Researcher: The target is a DUF1905 domain-containing protein from the Microgenomates group.

Target sequence: MQKTFTFSEQIFIYPGKAAWHFVTVPTKIASEIDYYFEHAKRGWGSLRVSVLVGRTTWETSIFPNKKTKTYLLPLKAAVRTTENLVAGENCTIALTLADN

Starting nanobody, numbered sequentially like the target: QVQLQESGGGLVQAGGSLRLSCAASGSIDSMDQMGWYRQAPGKEREFVAGIGVFGNIFYADSVKGRFTISRDNAKNTVYLQMNSLKPEDTAVYYCAVDPVGASGSTTLDADDYLYWGQGTQVTVSS

The predicted pose of the binder on its target:
Amino acid sequence: MQKTFTFSEQIFIYPGKAAWHFVTVPTKIASEIDYYFEHAKRGWGSLRVSVLVGRTTWETSIFPNKKTKTYLLPLKAAVRTTENLVAGENCTIALTLADN
Amino acid sequence: QVQLQESGGGLVQAGGSLRLSCAASGSIDSMDQMGWYRQAPGKEREFVAGIGVFGNIFYADSVKGRFTISRDNAKNTVYLQMNSLKPEDTAVYYCAVDPVGASGSTTLDADDYLYWGQGTQVTVSS
Repeated sequence: MQKTFTFSEQIFIYPGKAAWHFVTVPTKIASEIDYYFEHAKRGWGSLRVSVLVGRTTWETSIFPNKKTKTYLLPLKAAVRTTENLVAGENCTIALTLADN
Repeated sequence: QVQLQESGGGLVQAGGSLRLSCAASGSIDSMDQMGWYRQAPGKEREFVAGIGVFGNIFYADSVKGRFTISRDNAKNTVYLQMNSLKPEDTAVYYCAVDPVGASGSTTLDADDYLYWGQGTQVTVSS
């Protein structure tokens, strides 16, 4: 099964040396992901995803945030540079998950 | 690349305690998920405990209340305090890392698999 989820959310910086940039997967989409892909989770509850932002596609994982019952999508520096992504601004994201 | 070295395994009587350590080196960050799996003879490797993104902590149901995971980010070391040990806890315990950031490639953010240590034996006698 393969599903694509599209959303727009604000980029934020998590404090630390690496200045990790994330986008939160909204709760409605996170709930759908849990419903369809619970069996594909790793031990920490993370899920493998393919991501499209602008013209750039890459593979990564989304990571659960237990406090908010959402997922976090990391935006690596190379993608942020290519797509001119800046913390505080909204980013339109297409996430694709598959249970192969 | 990430390299993992476990220590602290051994033989202990039921009801006893052990503390496992796993030192990580290489391309690792405090955001990367670290934790422990175990494999008993004749069984599949199973998740035990882990520290995930933002310090979220995860335990397998079989160890909740008995095991405590902690992390020293300055040393890139994760610890597993195992209390009230039972014979069914007997296994090889493996440190594992699930990277969050780029693992040395600008086109890939993380590997397709977990990084694993060599394992440390824990034996709990009745």

Modeller: All structures and binding effects here are computed predictions, not laboratory measurements.

Researcher: What does the binder mutation V53M, in CDR2, do?

Modeller: Its predicted effect is negative. Methionine keeps valine's contact with target F63 and reaches F22, but binder F54 loses F22 and binder F58 loses target P64. In this setting, the longer side chain may gain at its neighbours' expense.

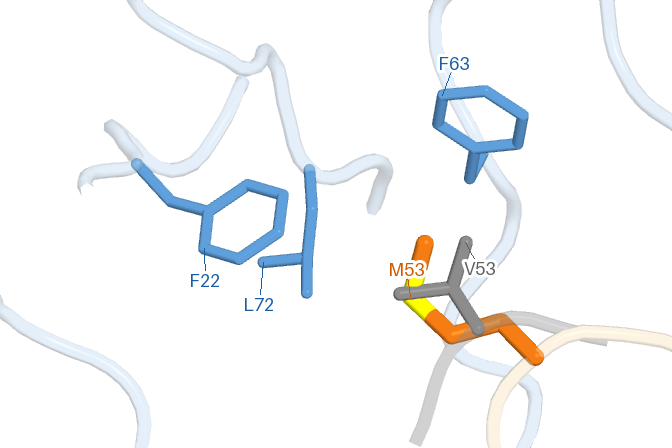
V53M beside target F22, F63 and L72, with the old side chain gray, the new one orange and target residues blue. Throughout, dashed lines are the polar contacts of just the one model drawn; only those that persist from model to model count as bonds in the text.

Researcher: What about G35L in CDR1?

Modeller: It is predicted to destabilize the complex strongly. Glycine only grazes target W44, and with leucine the binder cannot be placed reliably. There may be no room for a side chain.

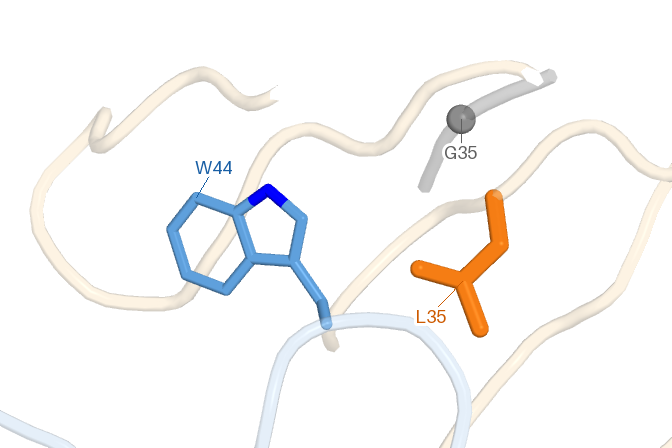
G35L with target W44.

Researcher: And V100L in CDR3?

Modeller: The predicted effect is negative. Valine rests against target W20, F63 and P74, while leucine misses P74. The binder shifts, its D29 loses a hydrogen bond to target W20, and the salt bridge to target R42 passes from binder D98 to D109. Compact valine seems to fit better.

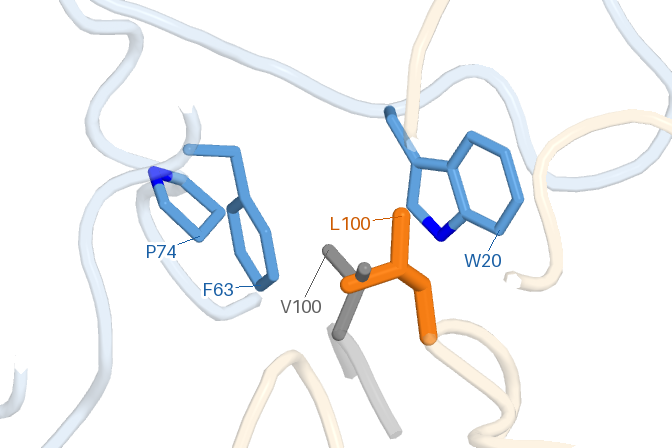
V100L among target W20, F63 and P74.

Researcher: How does Q33P in CDR1 fare?

Modeller: It is predicted to stabilize the complex, and it becomes the template, the design that further mutations build on. Proline lies against target W44 and F63, as glutamine did. Some CDR2 contacts go, but binder D98 gains a hydrogen bond to W44 and touches F63, and binder L114 meets target R42. A rigid, nonpolar ring plausibly suits this aromatic surface.

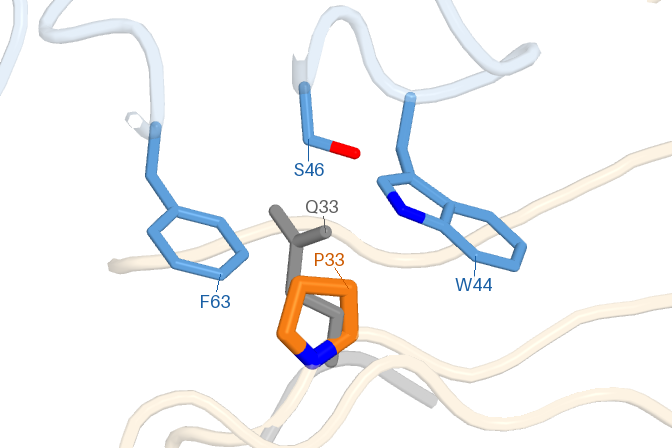
Q33P near target W44, S46 and F63.

Researcher: What happens with D98L in CDR3?

Modeller: The predicted effect is strongly negative. Aspartate hydrogen-bonds to target W44 and S46 and sits against W44 and F63. Leucine cannot form those bonds and keeps only F63, and the binder moves. Despite the surrounding aromatics, this spot appears to need a hydrogen-bond acceptor.

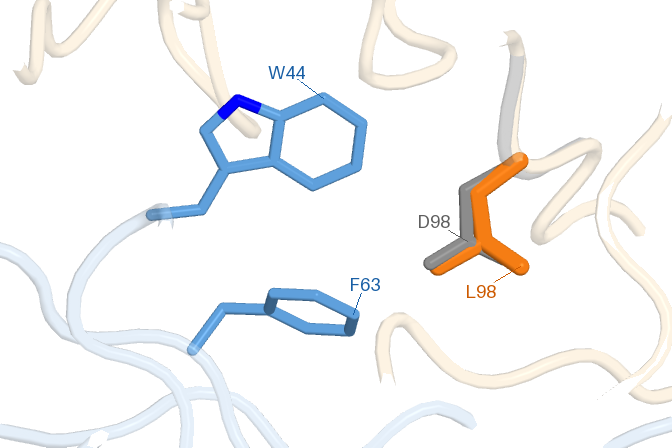
D98L with target W44 and F63, the old binder laid onto the new pose.

Researcher: Suppose V53M is combined with T107L and D112E in CDR3?

Modeller: Together they have a positive predicted effect and give the new template. Methionine extends from valine's partner, target F63, to W20 and F22. Binder M31, F54 and F58 gain target K17, P64 and G43 respectively, while binder N56 eases off K66. Positions 107 and 112 make no lasting target contact before or after. This round alone cannot divide the credit.

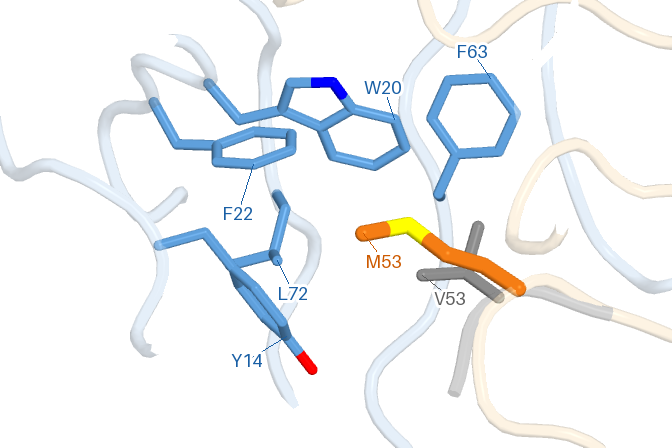
V53M among target Y14, W20, F22, F63 and L72.

Researcher: What does D98R do?

Modeller: It is predicted to destabilize the complex greatly. Arginine still touches target W44 and bonds to S46, but loses aspartate's hydrogen bond to W44 and its contact with F63. It also brings a positive charge close to target R42, which probably repels it.

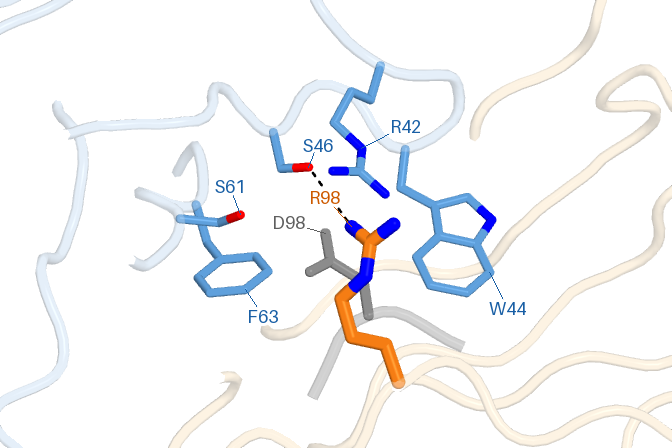
D98R with target R42, W44, S46, S61 and F63.

Researcher: And M53V, keeping L107 and E112?

Modeller: A large negative effect is predicted. Valine holds target F63 but gives up W20 and F22. The binder shifts, and its D29 and M31 lose target K17. This isolates methionine as valuable in this template, although it was unfavorable in the starting design. Its benefit may depend on P33 or the CDR3 mutations.

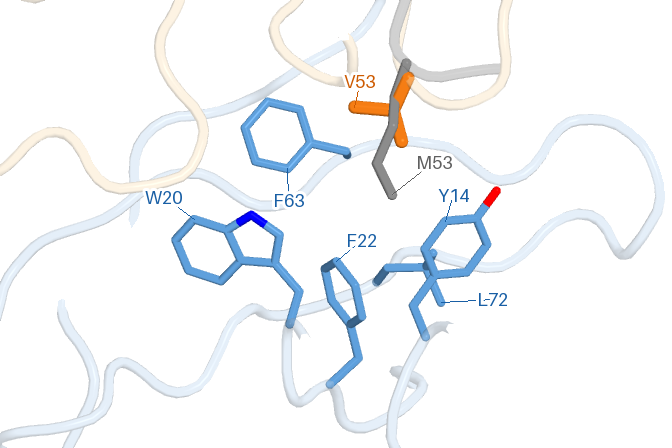
M53V among target Y14, W20, F22, F63 and L72.

Researcher: What about A102V in CDR3?

Modeller: That is predicted to destabilize the complex. Alanine nestles against target W20, F22 and P74, with a hydrogen bond between its backbone and that of target H21. Valine keeps no consistent contact, perhaps because its branched side chain prevents so close an approach.

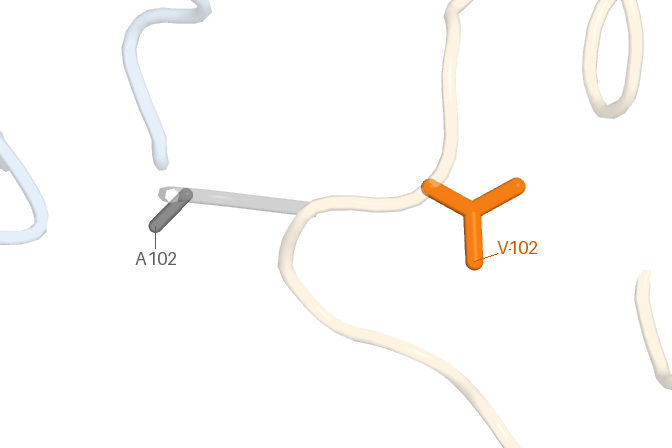
A102V with the old binder laid onto the new pose and no target residue close enough to draw.

Researcher: How does F54S in CDR2 come out?

Modeller: The predicted effect is strongly negative. Phenylalanine covers target Y14, P64, N65 and L72, whereas the serine variant has no dependable placement. A small polar group presumably cannot replace the ring's broad packing.

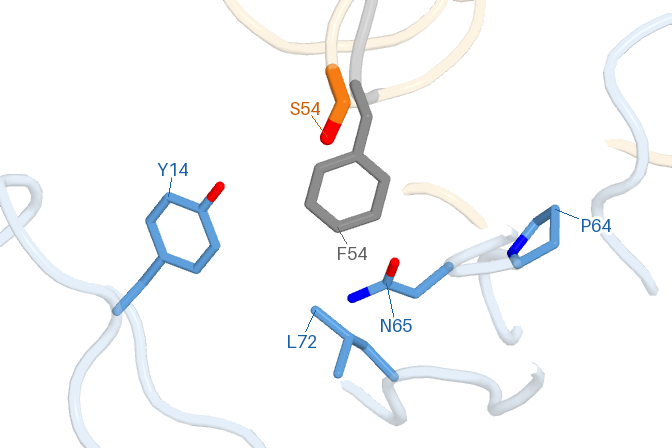
F54S with target Y14, P64, N65 and L72, the variant laid onto the earlier design's pose.

Researcher: And G35P?

Modeller: It is predicted to destabilize the complex severely. Proline presses on target W44, which glycine only brushed, but framework residue Y37 loses its hydrogen bond to the backbone of target G43. Together with the leucine result, this suggests that added bulk here disturbs the fit around W44.

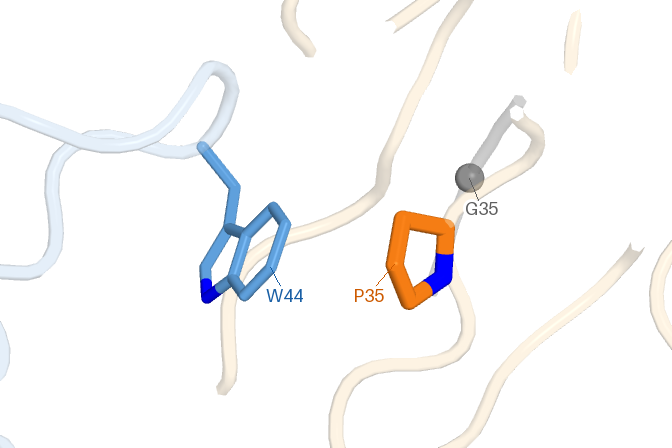
G35P beside target W44.

Researcher: What does N56G do in CDR2?

Modeller: Its predicted effect is negative, and large. Asparagine only skims target K66, and glycine has no stable contact. Farther away, binder D29 and M31 lose target K17, and binder A102 loses F22. The small local change doesn't explain the size of the effect, though glycine might loosen the loop.

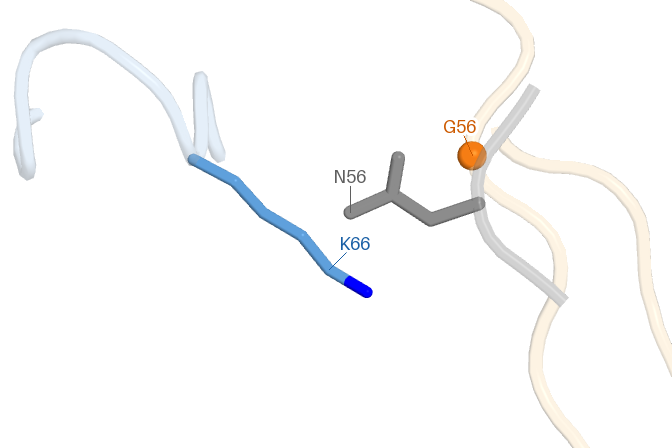
N56G near target K66.

Researcher: What about S105Y in CDR3?

Modeller: It is predicted to destabilize the complex markedly. Serine has no regular partner on the target, and tyrosine merely brushes E59. The binder shifts and loses its hold on target K17, and framework F47 leaves W44. The bulky ring may disturb how CDR3 sits.

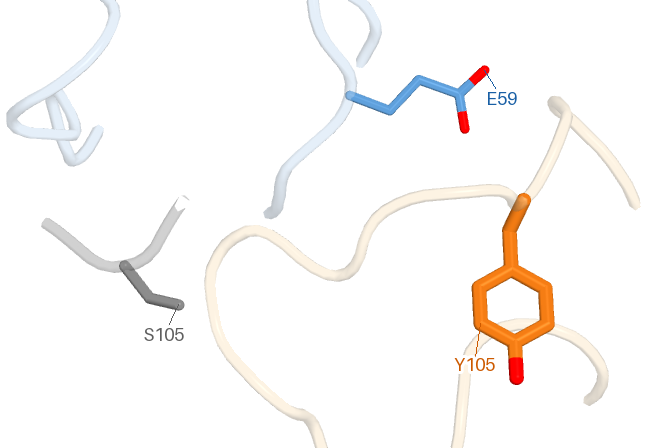
S105Y near target E59, the old binder laid onto the new pose.

Researcher: Take M31H and D32E in CDR1 with Y113L in CDR3. What follows?

Modeller: The combined predicted effect is negative. Histidine keeps methionine's contacts with target Y14 and W20 but loses K17, as does binder D29. Glutamate leans on W20 more than aspartate did. Leucine retains target R48 but drops R42, where tyrosine's flat ring may suit arginine better. No single mutation can be blamed.

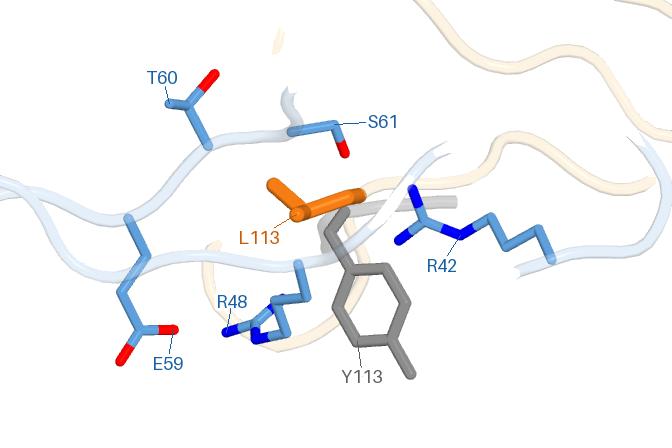
Y113L near target R42, R48, E59, T60 and S61.

Researcher: And P33Q, M53V and N56D together?

Modeller: The predicted effect is strongly negative. Glutamine keeps proline's partners, target W44 and F63, while valine again gives up W20 and F22. Aspartate engages target K66 more closely than asparagine and hydrogen-bonds to its backbone. The set undoes earlier changes at 33 and 53, so it says little about N56D itself.

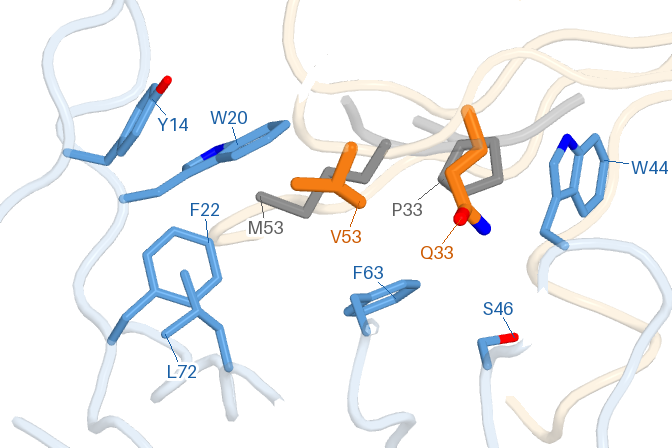
M53V and P33Q with target Y14, W20, F22, W44, S46, F63 and L72.

Researcher: What does N56D do alone?

Modeller: It is predicted to stabilize the complex, and it joins the template. Where asparagine grazed target K66, the similarly sized aspartate rests against it. The negative charge plausibly suits the lysine, although no salt bridge appears.

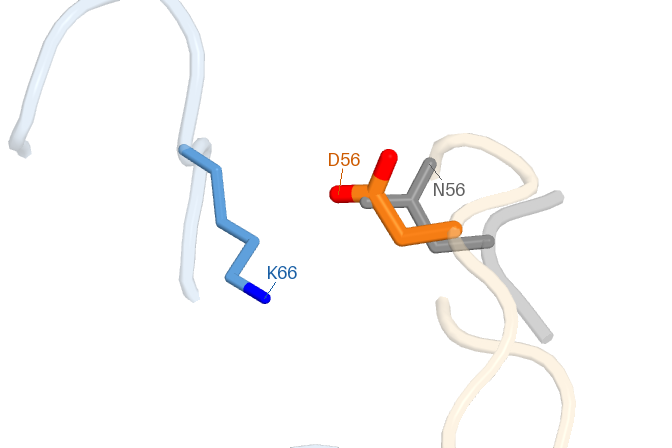
N56D beside target K66.

Researcher: And D98V?

Modeller: A strongly negative effect is predicted. In this template, aspartate forms a salt bridge with target R42, hydrogen-bonds to W44 and S46, and touches F63. Valine only rests on W44, and the binder shifts. As with leucine and arginine, the likely cost is losing a short acidic group that matches these polar partners.

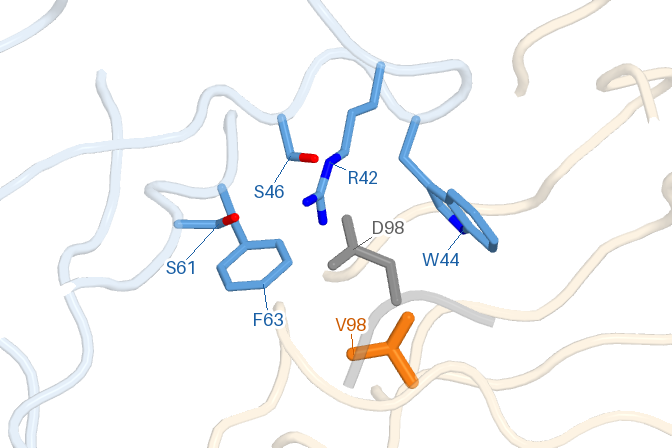
D98V with target R42, W44, S46, S61 and F63.

Researcher: Which design is best overall?

Modeller: The template carrying Q33P, V53M, N56D, T107L and D112E. Its modelled interface is confident, and its predicted binding is far better than the starting nanobody's.

Final sequence: QVQLQESGGGLVQAGGSLRLSCAASGSIDSMDPMGWYRQAPGKEREFVAGIGMFGDIFYADSVKGRFTISRDNAKNTVYLQMNSLKPEDTAVYYCAVDPVGASGSTLLDADEYLYWGQGTQVTVSS

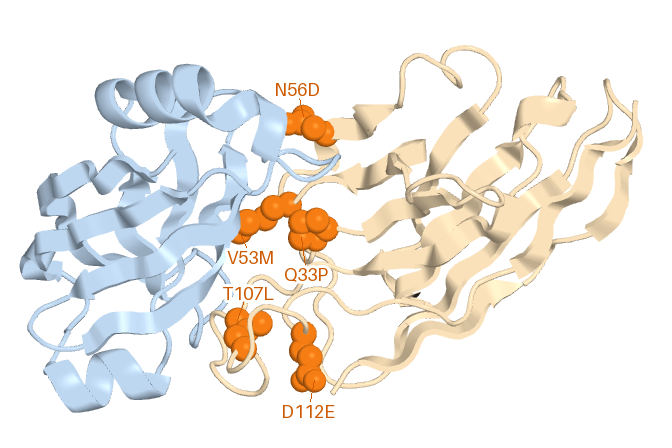
The final complex, with the target pale blue, the binder pale orange and side chains that differ from the start as orange spheres.

Researcher: What does this target want from a binder?

Modeller: The predictions favor well-fitted nonpolar packing on its aromatic residues. Binder P33 lies on target W44 and F63, and framework Y37, F47 and CDR2 F58 also surround W44. Binder V100 and, in this background, M53 cover target W20, F22 and F63, while a large ring at 54 spans Y14, P64, N65 and L72.

They also favor acidic residues facing the target's positive charges: above all binder D98, at target R42, W44 and S46, then D56 by K66. Binder D29 pairs with target K17, and M31 and Y113 add packing, though none of these was tested alone. Nor were L107 and E112, which show no clear interface role.

The predictions disfavor a hydrophobic or positive residue at binder position 98, serine at 54, glycine at 56, and extra bulk at G35, V100, A102 or S105.